# Substitutions in a minibinder against a bacterial acyl-CoA thioesterase

The target was an acyl-CoA thioesterase from Caedibacter taeniospiralis, possibly a single domain of the protein.

Target sequence: MSFTVKIPVRWADTDAYQHVNNSVYFRYFEEVRFQWQEGQLRFKQWTKAHALQFVIASQKADYKKPVTYPNMLKIKQTPLMISNSSFTLAYEITLENDDNVYCTGEVKLVCFDPKTKRPYKMPDDIKSLLENA

The starting binder was a helical minibinder of 86 residues.

Starting sequence: MSLREAERALRRLVRRARRAYRRLRAAGASERLLRRVARVLRYIEEQFRMFRRNRRRGNEPQARVYFEWGERIARELIEVVRKALQ

Folding the sequences together gives this model.
Amino acid sequence: MSFTVKIPVRWADTDAYQHVNNSVYFRYFEEVRFQWQEGQLRFKQWTKAHALQFVIASQKADYKKPVTYPNMLKIKQTPLMISNSSFTLAYEITLENDDNVYCTGEVKLVCFDPKTKRPYKMPDDIKSLLENA
Amino acid sequence: MSLREAERALRRLVRRARRAYRRLRAAGASERLLRRVARVLRYIEEQFRMFRRNRRRGNEPQARVYFEWGERIARELIEVVRKALQ
Repeated sequence: MSFTVKIPVRWADTDAYQHVNNSVYFRYFEEVRFQWQEGQLRFKQWTKAHALQFVIASQKADYKKPVTYPNMLKIKQTPLMISNSSFTLAYEITLENDDNVYCTGEVKLVCFDPKTKRPYKMPDDIKSLLENA
Repeated sequence: MSLREAERALRRLVRRARRAYRRLRAAGASERLLRRVARVLRYIEEQFRMFRRNRRRGNEPQARVYFEWGERIARELIEVVRKALQ
């Protein structure tokens, strides 16, 4: 199952050549993650109760076509891998009125306990929620 | 909001966006910035034309799409110019 959101390109996202800055795409991916979490009460309660952090271990983007302003993005998030303390999310960006792919991405996150300074094992019910991330 | 009210509101926003562009030019903004703002102004004007076309054809759902998007972009452009003139 995948999760899709619409995100408007902002004027400030683009440079003088009217293209979205390459680094801004990672902020779009983060926004998708935040929107997913806002709809997941159990996930939010669990992370808060244990004071956990999700740390980016790696991320990448492949820029296929430049995005310009103004545009409305459609960003599809798909879980690729879910392990005991980490998970990897894939991203695909199209425009609201254009099904061509403009950018793809991957982000690996590690569930981290700042008190122990070690990865934290995610419960099975949390891993099951991530199957729909 | 009725489509008649929406038309009046979007027309006012287009006029405000045009005025913002003229103020930016009068203030001596760079040619690069002026071209960028002008391109977005033409985009806003196209949204207004598409709104009116769909309203005339009785396609209210599509007219509302052009209104909502045109309004969002116009307000953002006006704010961009306001900040640039501070």

The site comprised the target's Trp11, in a helix, Pro8 and Met72, in strands, and nearby residues including Arg10, Thr14, Ala16, Gln18 and the Tyr69–Pro70–Asn71 loop. The binder faced it with its second and third helices. All structures and changes in binding described here were computed, not measured. Every substitution was in the binder, and each mutant was made from, and compared with, the running best.

## Val37 to Ala and Val65 to Tyr

The predicted binding outlook for this pair was strongly positive. Position 37, in the second helix, only grazed the target's Trp11 with either side chain. Val65, in the third helix, had made no lasting contact, whereas the longer tyrosine packed against the target's Glu96 and hydrogen-bonded to it. That added reach probably helped, although the two effects were not separated. Both substitutions were carried forward.

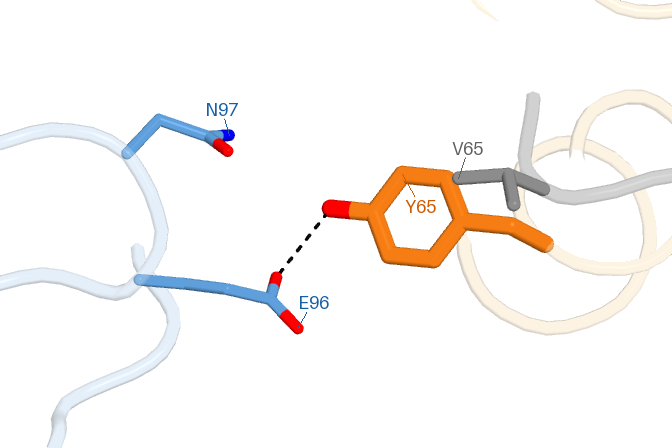
Val65 to Tyr beside the target's Glu96 and Asn97, with the old side chain gray, the new one orange and target residues blue. The close-ups each come from a single predicted structure, whose polar contacts are dashed; the text follows the consensus of the predictions, so the two can differ.

## Ile73 to Phe and Glu76 to Asp

With these third-helix substitutions, the modeled complex seemed far more loosely bound. Phe73 kept isoleucine's contacts with the target's Tyr69 and Pro70 and added Asn71. The shorter Asp76 still hydrogen-bonded to the target's Tyr69 and Trp11 backbone, but packed against Arg10 instead of Trp11. Elsewhere, the binder's Arg36 and Tyr65 lost hydrogen bonds and Arg39 stopped packing, suggesting a shifted fit. The mutant was discarded.

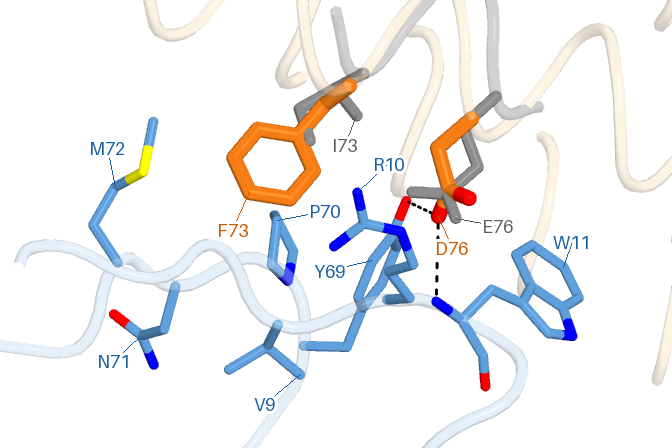
Ile73 to Phe and Glu76 to Asp with the target's Val9 to Trp11 and Tyr69 to Met72.

## Arg32 to Pro and Leu77 to Ala

This mutant, when modeled, appeared to impair binding severely. Arg32 had rested on the target's Ala16, while proline made no stable contact and may have disturbed the second helix. Leu77 had packed against the target's Trp11, but alanine only brushed Tyr69. The binder's Trp69 also came off the target's Pro70. Neither substitution was kept.

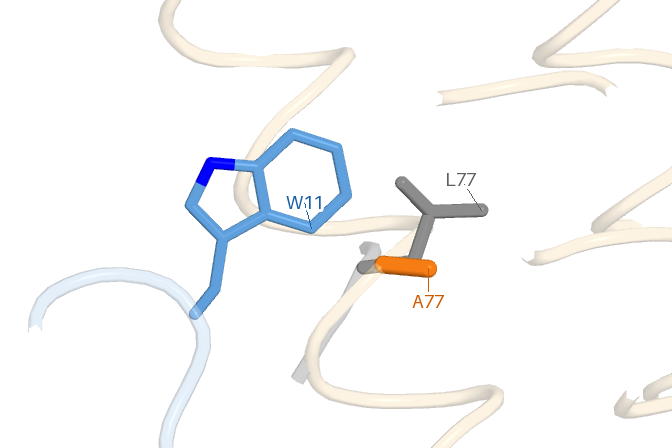
Leu77 to Ala beside the target's Trp11.

## Ile73 to Phe, Glu76 to Asp and Val80 to Gly

When these three were tried, predicted binding dropped steeply, and no reliable bound arrangement emerged. Val80 had packed against the target's Trp11. Glycine has no side chain to do so and tends to destabilize helices, which may have compounded the effect of the other two substitutions. The running best was unchanged.

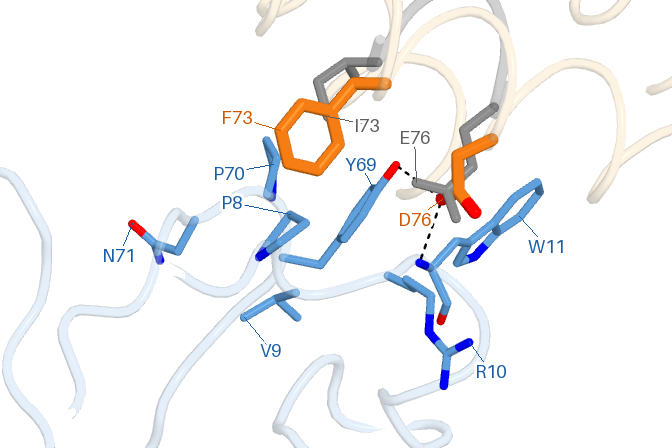
Ile73 to Phe and Glu76 to Asp with the target's Pro8 to Trp11 and Tyr69 to Asn71.

## Arg36 to Glu, Glu60 to Arg and Val80 to Gly

Introducing these substitutions greatly lowered predicted binding and left the binder's placement uncertain. Arg36 had hydrogen-bonded to the target's Thr14 and Trp11 backbone and packed against Trp11 and Gln18, while Glu60 had made no regular contact. The charge reversals could not be judged apart from the loss of Val80's nonpolar side chain. None was retained.

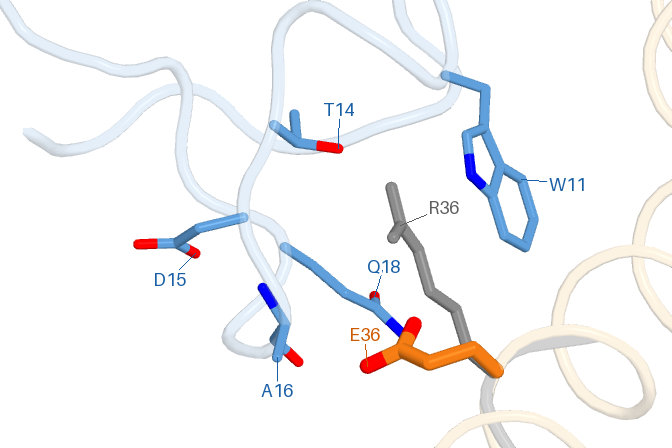
Arg36 to Glu, overlaid on the earlier design's pose, with the target's Trp11, Thr14, Asp15, Ala16 and Gln18.

## Ile73 to Phe and Val80 to Gly

This pair produced a large decline in predicted binding, with no dependable pose. Glu76 was intact here, so enlarging the residue against the target's Tyr69 and Pro70 while removing a contact with Trp11 was sufficient for the decline. The mutant was set aside.

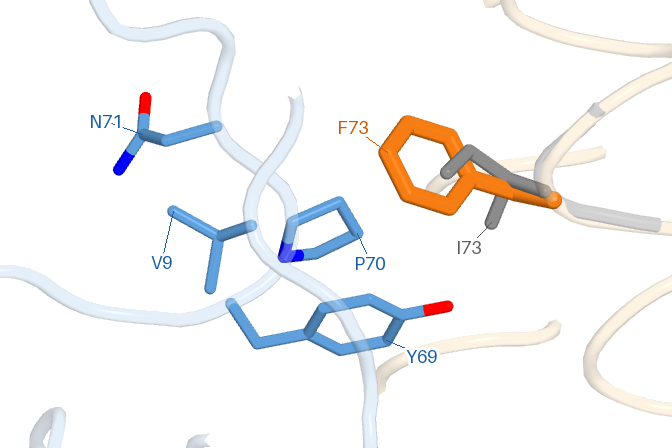
Ile73 to Phe, overlaid on the earlier design's pose, with the target's Val9, Tyr69, Pro70 and Asn71.

## Val14 to Ile, Trp69 to Val and Glu76 to Asp

The computed outlook for this combination was strongly negative, and the binder could not be placed with confidence. Its Val14, in the first helix, had lain outside the interface. Its Trp69 had spanned the target's Pro8, Pro70, Asn71 and Met72, a surface probably too broad for valine to cover. Shortening Glu76 may have added to the loss. The running best stood.

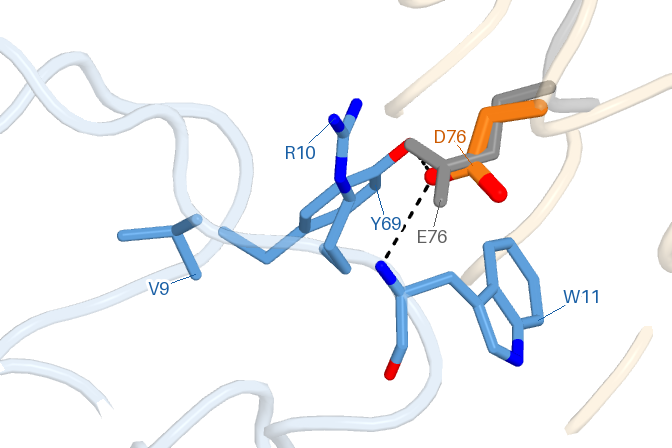
Glu76 to Asp with the target's Val9, Arg10, Trp11 and Tyr69.

## Arg36 to Glu, Arg72 to Phe and Ile73 to Phe

With these substitutions, the complex seemed much more weakly bound in the prediction, and its geometry was unresolved. Arg72 had packed against the target's Pro8, close to the like-charged Arg10. Phenylalanine removed that charge, but Arg36's hydrogen-bonding group was lost too and position 73 was enlarged, so individual effects remained unknown. The mutant was not adopted.

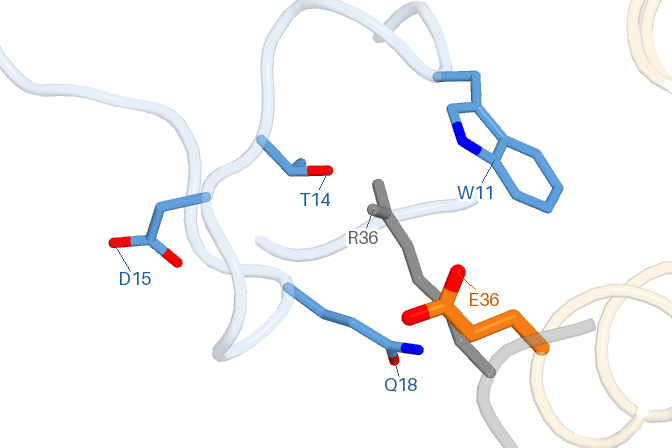
Arg36 to Glu with the target's Trp11, Thr14, Asp15 and Gln18.

## Arg36 to Lys, Ala37 to Val and Tyr43 to Trp

As modeled, this set appeared to impair binding. Lys36 still hydrogen-bonded to the target's Trp11 backbone and Thr14, and packed against Asp15 in place of Gln18. Val37 packed against the target's Trp11, and Trp43, like tyrosine, against Pro70. The binder's Tyr65 gained a hydrogen bond to the target's Asn97, but its Trp69 and Arg72 left the target's Pro8, and Trp69 also left Pro70. Added bulk on the second helix may have displaced the third. Nothing was carried forward.

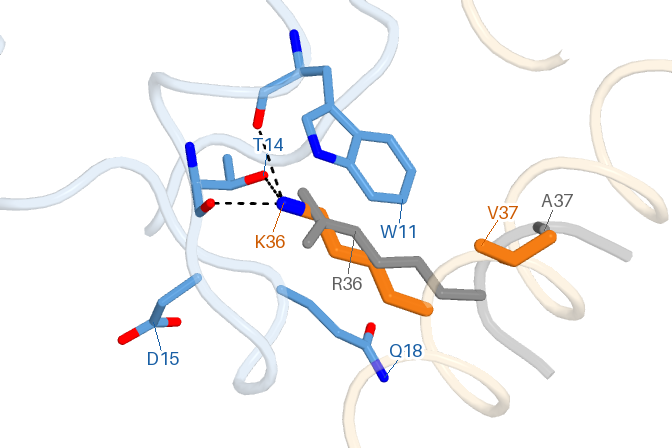
Arg36 to Lys and Ala37 to Val with the target's Trp11, Thr14, Asp15 and Gln18.

## Leu33 to Lys, Tyr43 to Trp and Trp69 to Thr

On trying these together, binding fell sharply according to the model, which found no convincing pose. Lysine put a charge where Leu33 had packed against the target's Trp11. Threonine replaced the binder's broad Trp69 ring with a small polar group, and position 43 grew beside the target's Pro70. Losing nonpolar packing on both patches was a plausible cause. The mutant was dropped.

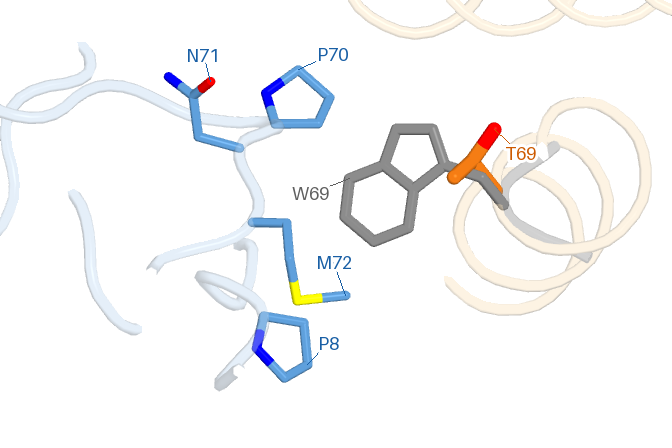
Trp69 to Thr, overlaid on the earlier design's pose, with the target's Pro8, Pro70, Asn71 and Met72.

## Arg39 to Trp, Trp69 to Met and Glu76 to Leu

Introducing this trio was predicted to lower binding greatly, and no trustworthy complex was obtained. Arg39 had hydrogen-bonded to the target's Gln18, and Glu76 to its Tyr69 and Trp11 backbone. Leucine cannot make such side-chain bonds, tryptophan is a poor mimic of flexible arginine, and methionine lacks the flat face of the binder's Trp69. Any of these could have contributed, and none was kept.

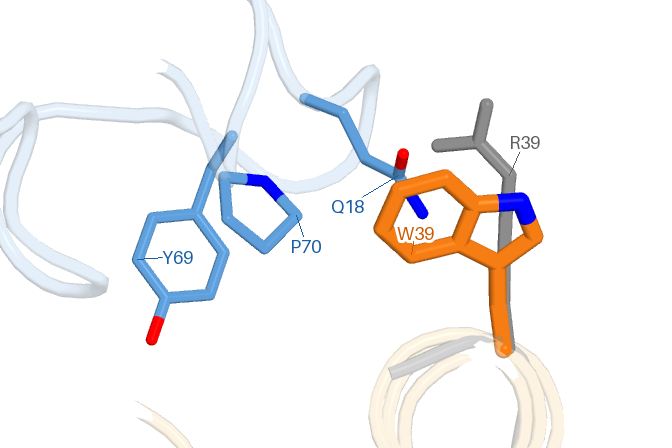
Arg39 to Trp, overlaid on the earlier design's pose, with the target's Gln18, Tyr69 and Pro70.

## Arg36 to Glu, Met50 to Lys and Arg72 to Phe

These substitutions yielded an improvement in predicted binding. Glu36 gave up arginine's hydrogen bonds but still packed against the target's Trp11 and Gln18, while the binder's Arg39 stopped packing on Gln18. Position 50 made no persistent contact before or after. Phe72 lay against the target's Pro8 and Arg10, and the binder's Glu76 gained a salt bridge to Arg10.

Removing the positive charge beside Arg10 plausibly favored that pairing, although no substitution was tested alone. Glu36 and Phe72 had fared badly when combined with Phe73, which cast suspicion on that residue. This mutant became the running best.

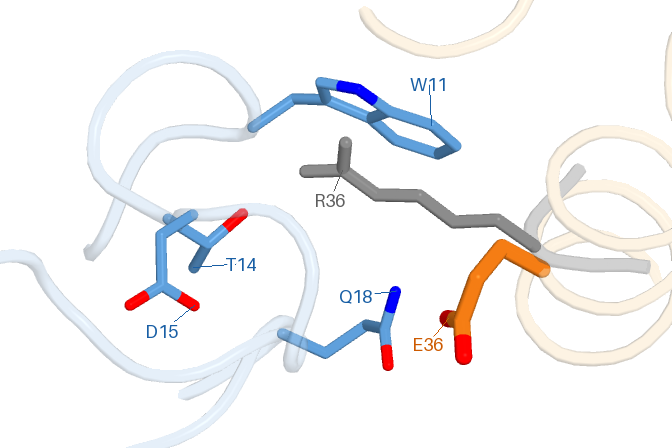
Arg36 to Glu with the target's Trp11, Thr14, Asp15 and Gln18.

## Gln47 to Leu and Leu77 to Ala

The modeled outlook for this pair was very unfavorable, with no settled binding mode. Gln47, in the second helix, had made no consistent target contact, whereas Leu77 had packed against the target's Trp11. Truncating the leucine was the likelier cause, in line with the earlier Ala77 mutant. The running best was retained.

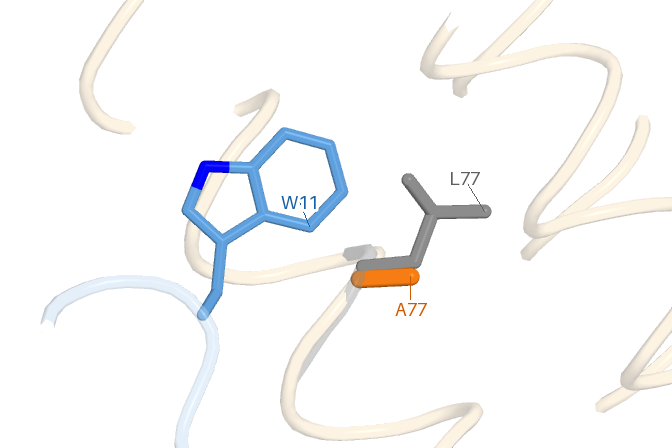
Leu77 to Ala, overlaid on the earlier design's pose, beside the target's Trp11.

## Arg22 to Ala and Ile73 to Phe

With this pair, the predicted complex seemed far less tightly bound. Position 22, in the first helix, stayed outside the interface, making this the clearest view of Phe73. The ring added the target's Asn71 to its contacts with Tyr69 and Pro70. However, the binder's Tyr65 lost its hydrogen bond to Glu96, its Trp69 left Pro70, and its Glu76 lost the salt bridge to Arg10. The ring was probably too bulky to let its neighbors sit as before. The mutant was discarded.

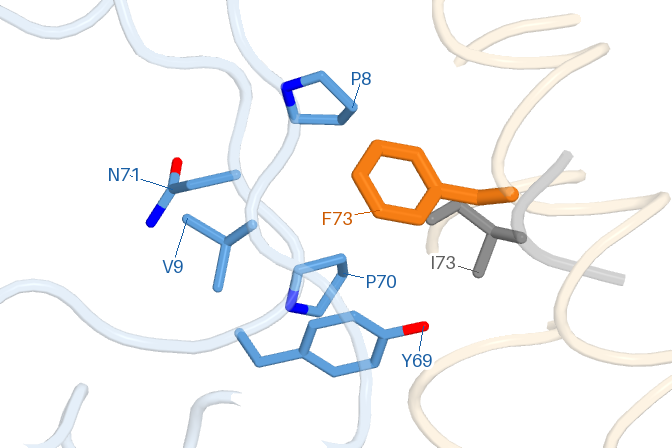
Ile73 to Phe with the target's Pro8, Val9, Tyr69, Pro70 and Asn71.

## Arg32 to Ile and Ile73 to Glu

In the model, these substitutions appeared to weaken binding drastically, leaving the pose undetermined. Arg32 had by then only skimmed the target's Ala16 and Gln18. Glu73 put a carboxylate where isoleucine had met the rings of the target's Tyr69 and Pro70, and the cost of burying that charge was the more likely explanation. Neither was adopted.

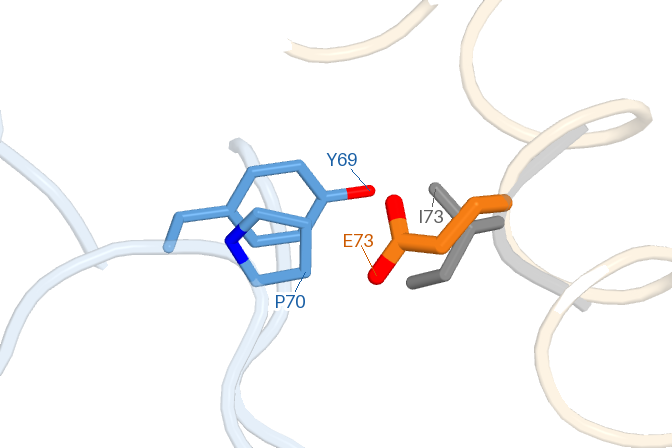
Ile73 to Glu, overlaid on the earlier design's pose, with the target's Tyr69 and Pro70.

## Ile73 to Phe, Glu76 to Asp and Val80 to Gly on the updated binder

When this combination was retried, computed binding again dropped heavily, without a credible pose. The substitutions altered packing on the target's Tyr69, Pro70 and Trp11, and shortened a glutamate that now also paired with Arg10. The updated background did not compensate, and the running best stayed.

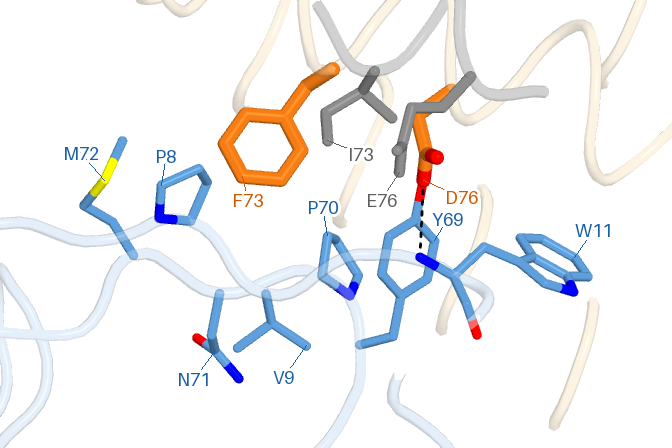
Ile73 to Phe and Glu76 to Asp with the target's Pro8, Val9, Trp11 and Tyr69 to Met72.

## Glu36 to Arg, Ile73 to Phe and Glu76 to Gln

Introducing these three lowered predicted binding by a wide margin. Arg36 recovered its hydrogen bonds to the target's Thr14 and Trp11 backbone, and Phe73 additionally reached Pro8. Neutral Gln76 kept glutamate's hydrogen bonds but could not form the salt bridge to the target's Arg10. The binder's Arg39 and Tyr65 gained packing on the target's Pro70 and Lys6, respectively. However, Arg39 lost its bond to the target's Tyr69 backbone, and the binder's Trp69 left Pro70 and Asn71. The new contacts apparently did not offset these losses, and the mutant was not kept.

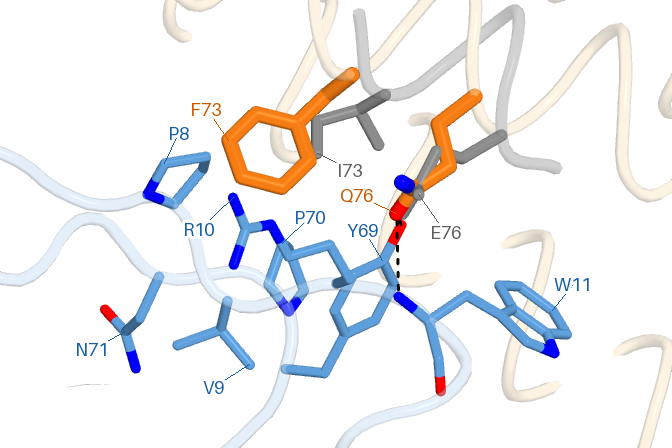
Ile73 to Phe and Glu76 to Gln with the target's Pro8 to Trp11 and Tyr69 to Asn71.

## Trp69 to Val and Leu77 to Ala

This pair brought a steep decline in expected binding, and the binder had no well-defined position. Both substitutions shrank nonpolar side chains, one facing the target's Pro8, Pro70, Asn71 and Met72, the other its Trp11. Too little packing probably remained. The running best was unchanged.

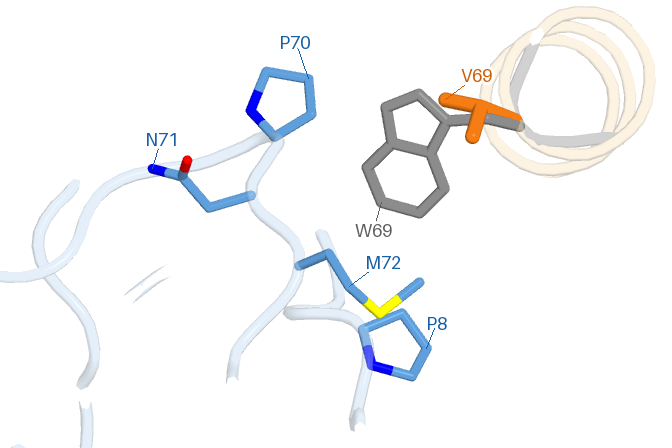
Trp69 to Val, overlaid on the earlier design's pose, with the target's Pro8, Pro70, Asn71 and Met72.

## The best design and what the target favored

The best design carried Arg36 to Glu, Val37 to Ala, Met50 to Lys, Val65 to Tyr and Arg72 to Phe. It was predicted to bind far better than the starting design, with a confidently modeled interface.

Final sequence: MSLREAERALRRLVRRARRAYRRLRAAGASERLLREAARVLRYIEEQFRKFRRNRRRGNEPQARYYFEWGEFIARELIEVVRKALQ

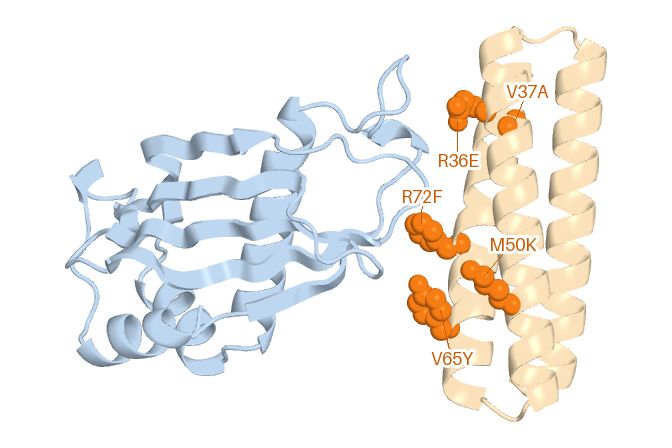
The whole final complex, with the target pale blue, the binder pale orange and side chains that differ from the start as orange spheres.

Because substitutions always came in groups, the preferences at single positions were inferred. The predictions favored nonpolar side chains around the target's Trp11, supplied by the binder's Leu33, Val40, Leu77 and Val80. They favored a broad aromatic residue at binder position 69, covering the target's Pro8, Pro70, Asn71 and Met72. The target's Tyr69–Pro70 loop was best served by a compact isoleucine at position 73, with the binder's Tyr43 against Pro70 and Arg39 bonded to the loop backbone.

Among the polar contacts, the predictions favored glutamate at binder position 76, which hydrogen-bonded to the target's Tyr69 and Trp11 backbone and paired with Arg10. An uncharged Phe72 beside it and a Tyr65 reaching the target's Glu96 each accompanied a gain, while arginine's hydrogen bonds at position 36 were dispensable.

The predictions argued against phenylalanine or a negative charge at binder position 73, smaller residues at 69, 77 or 80, and shortening or neutralizing Glu76. Extra contacts were not favored when they came at the expense of those the third helix already made.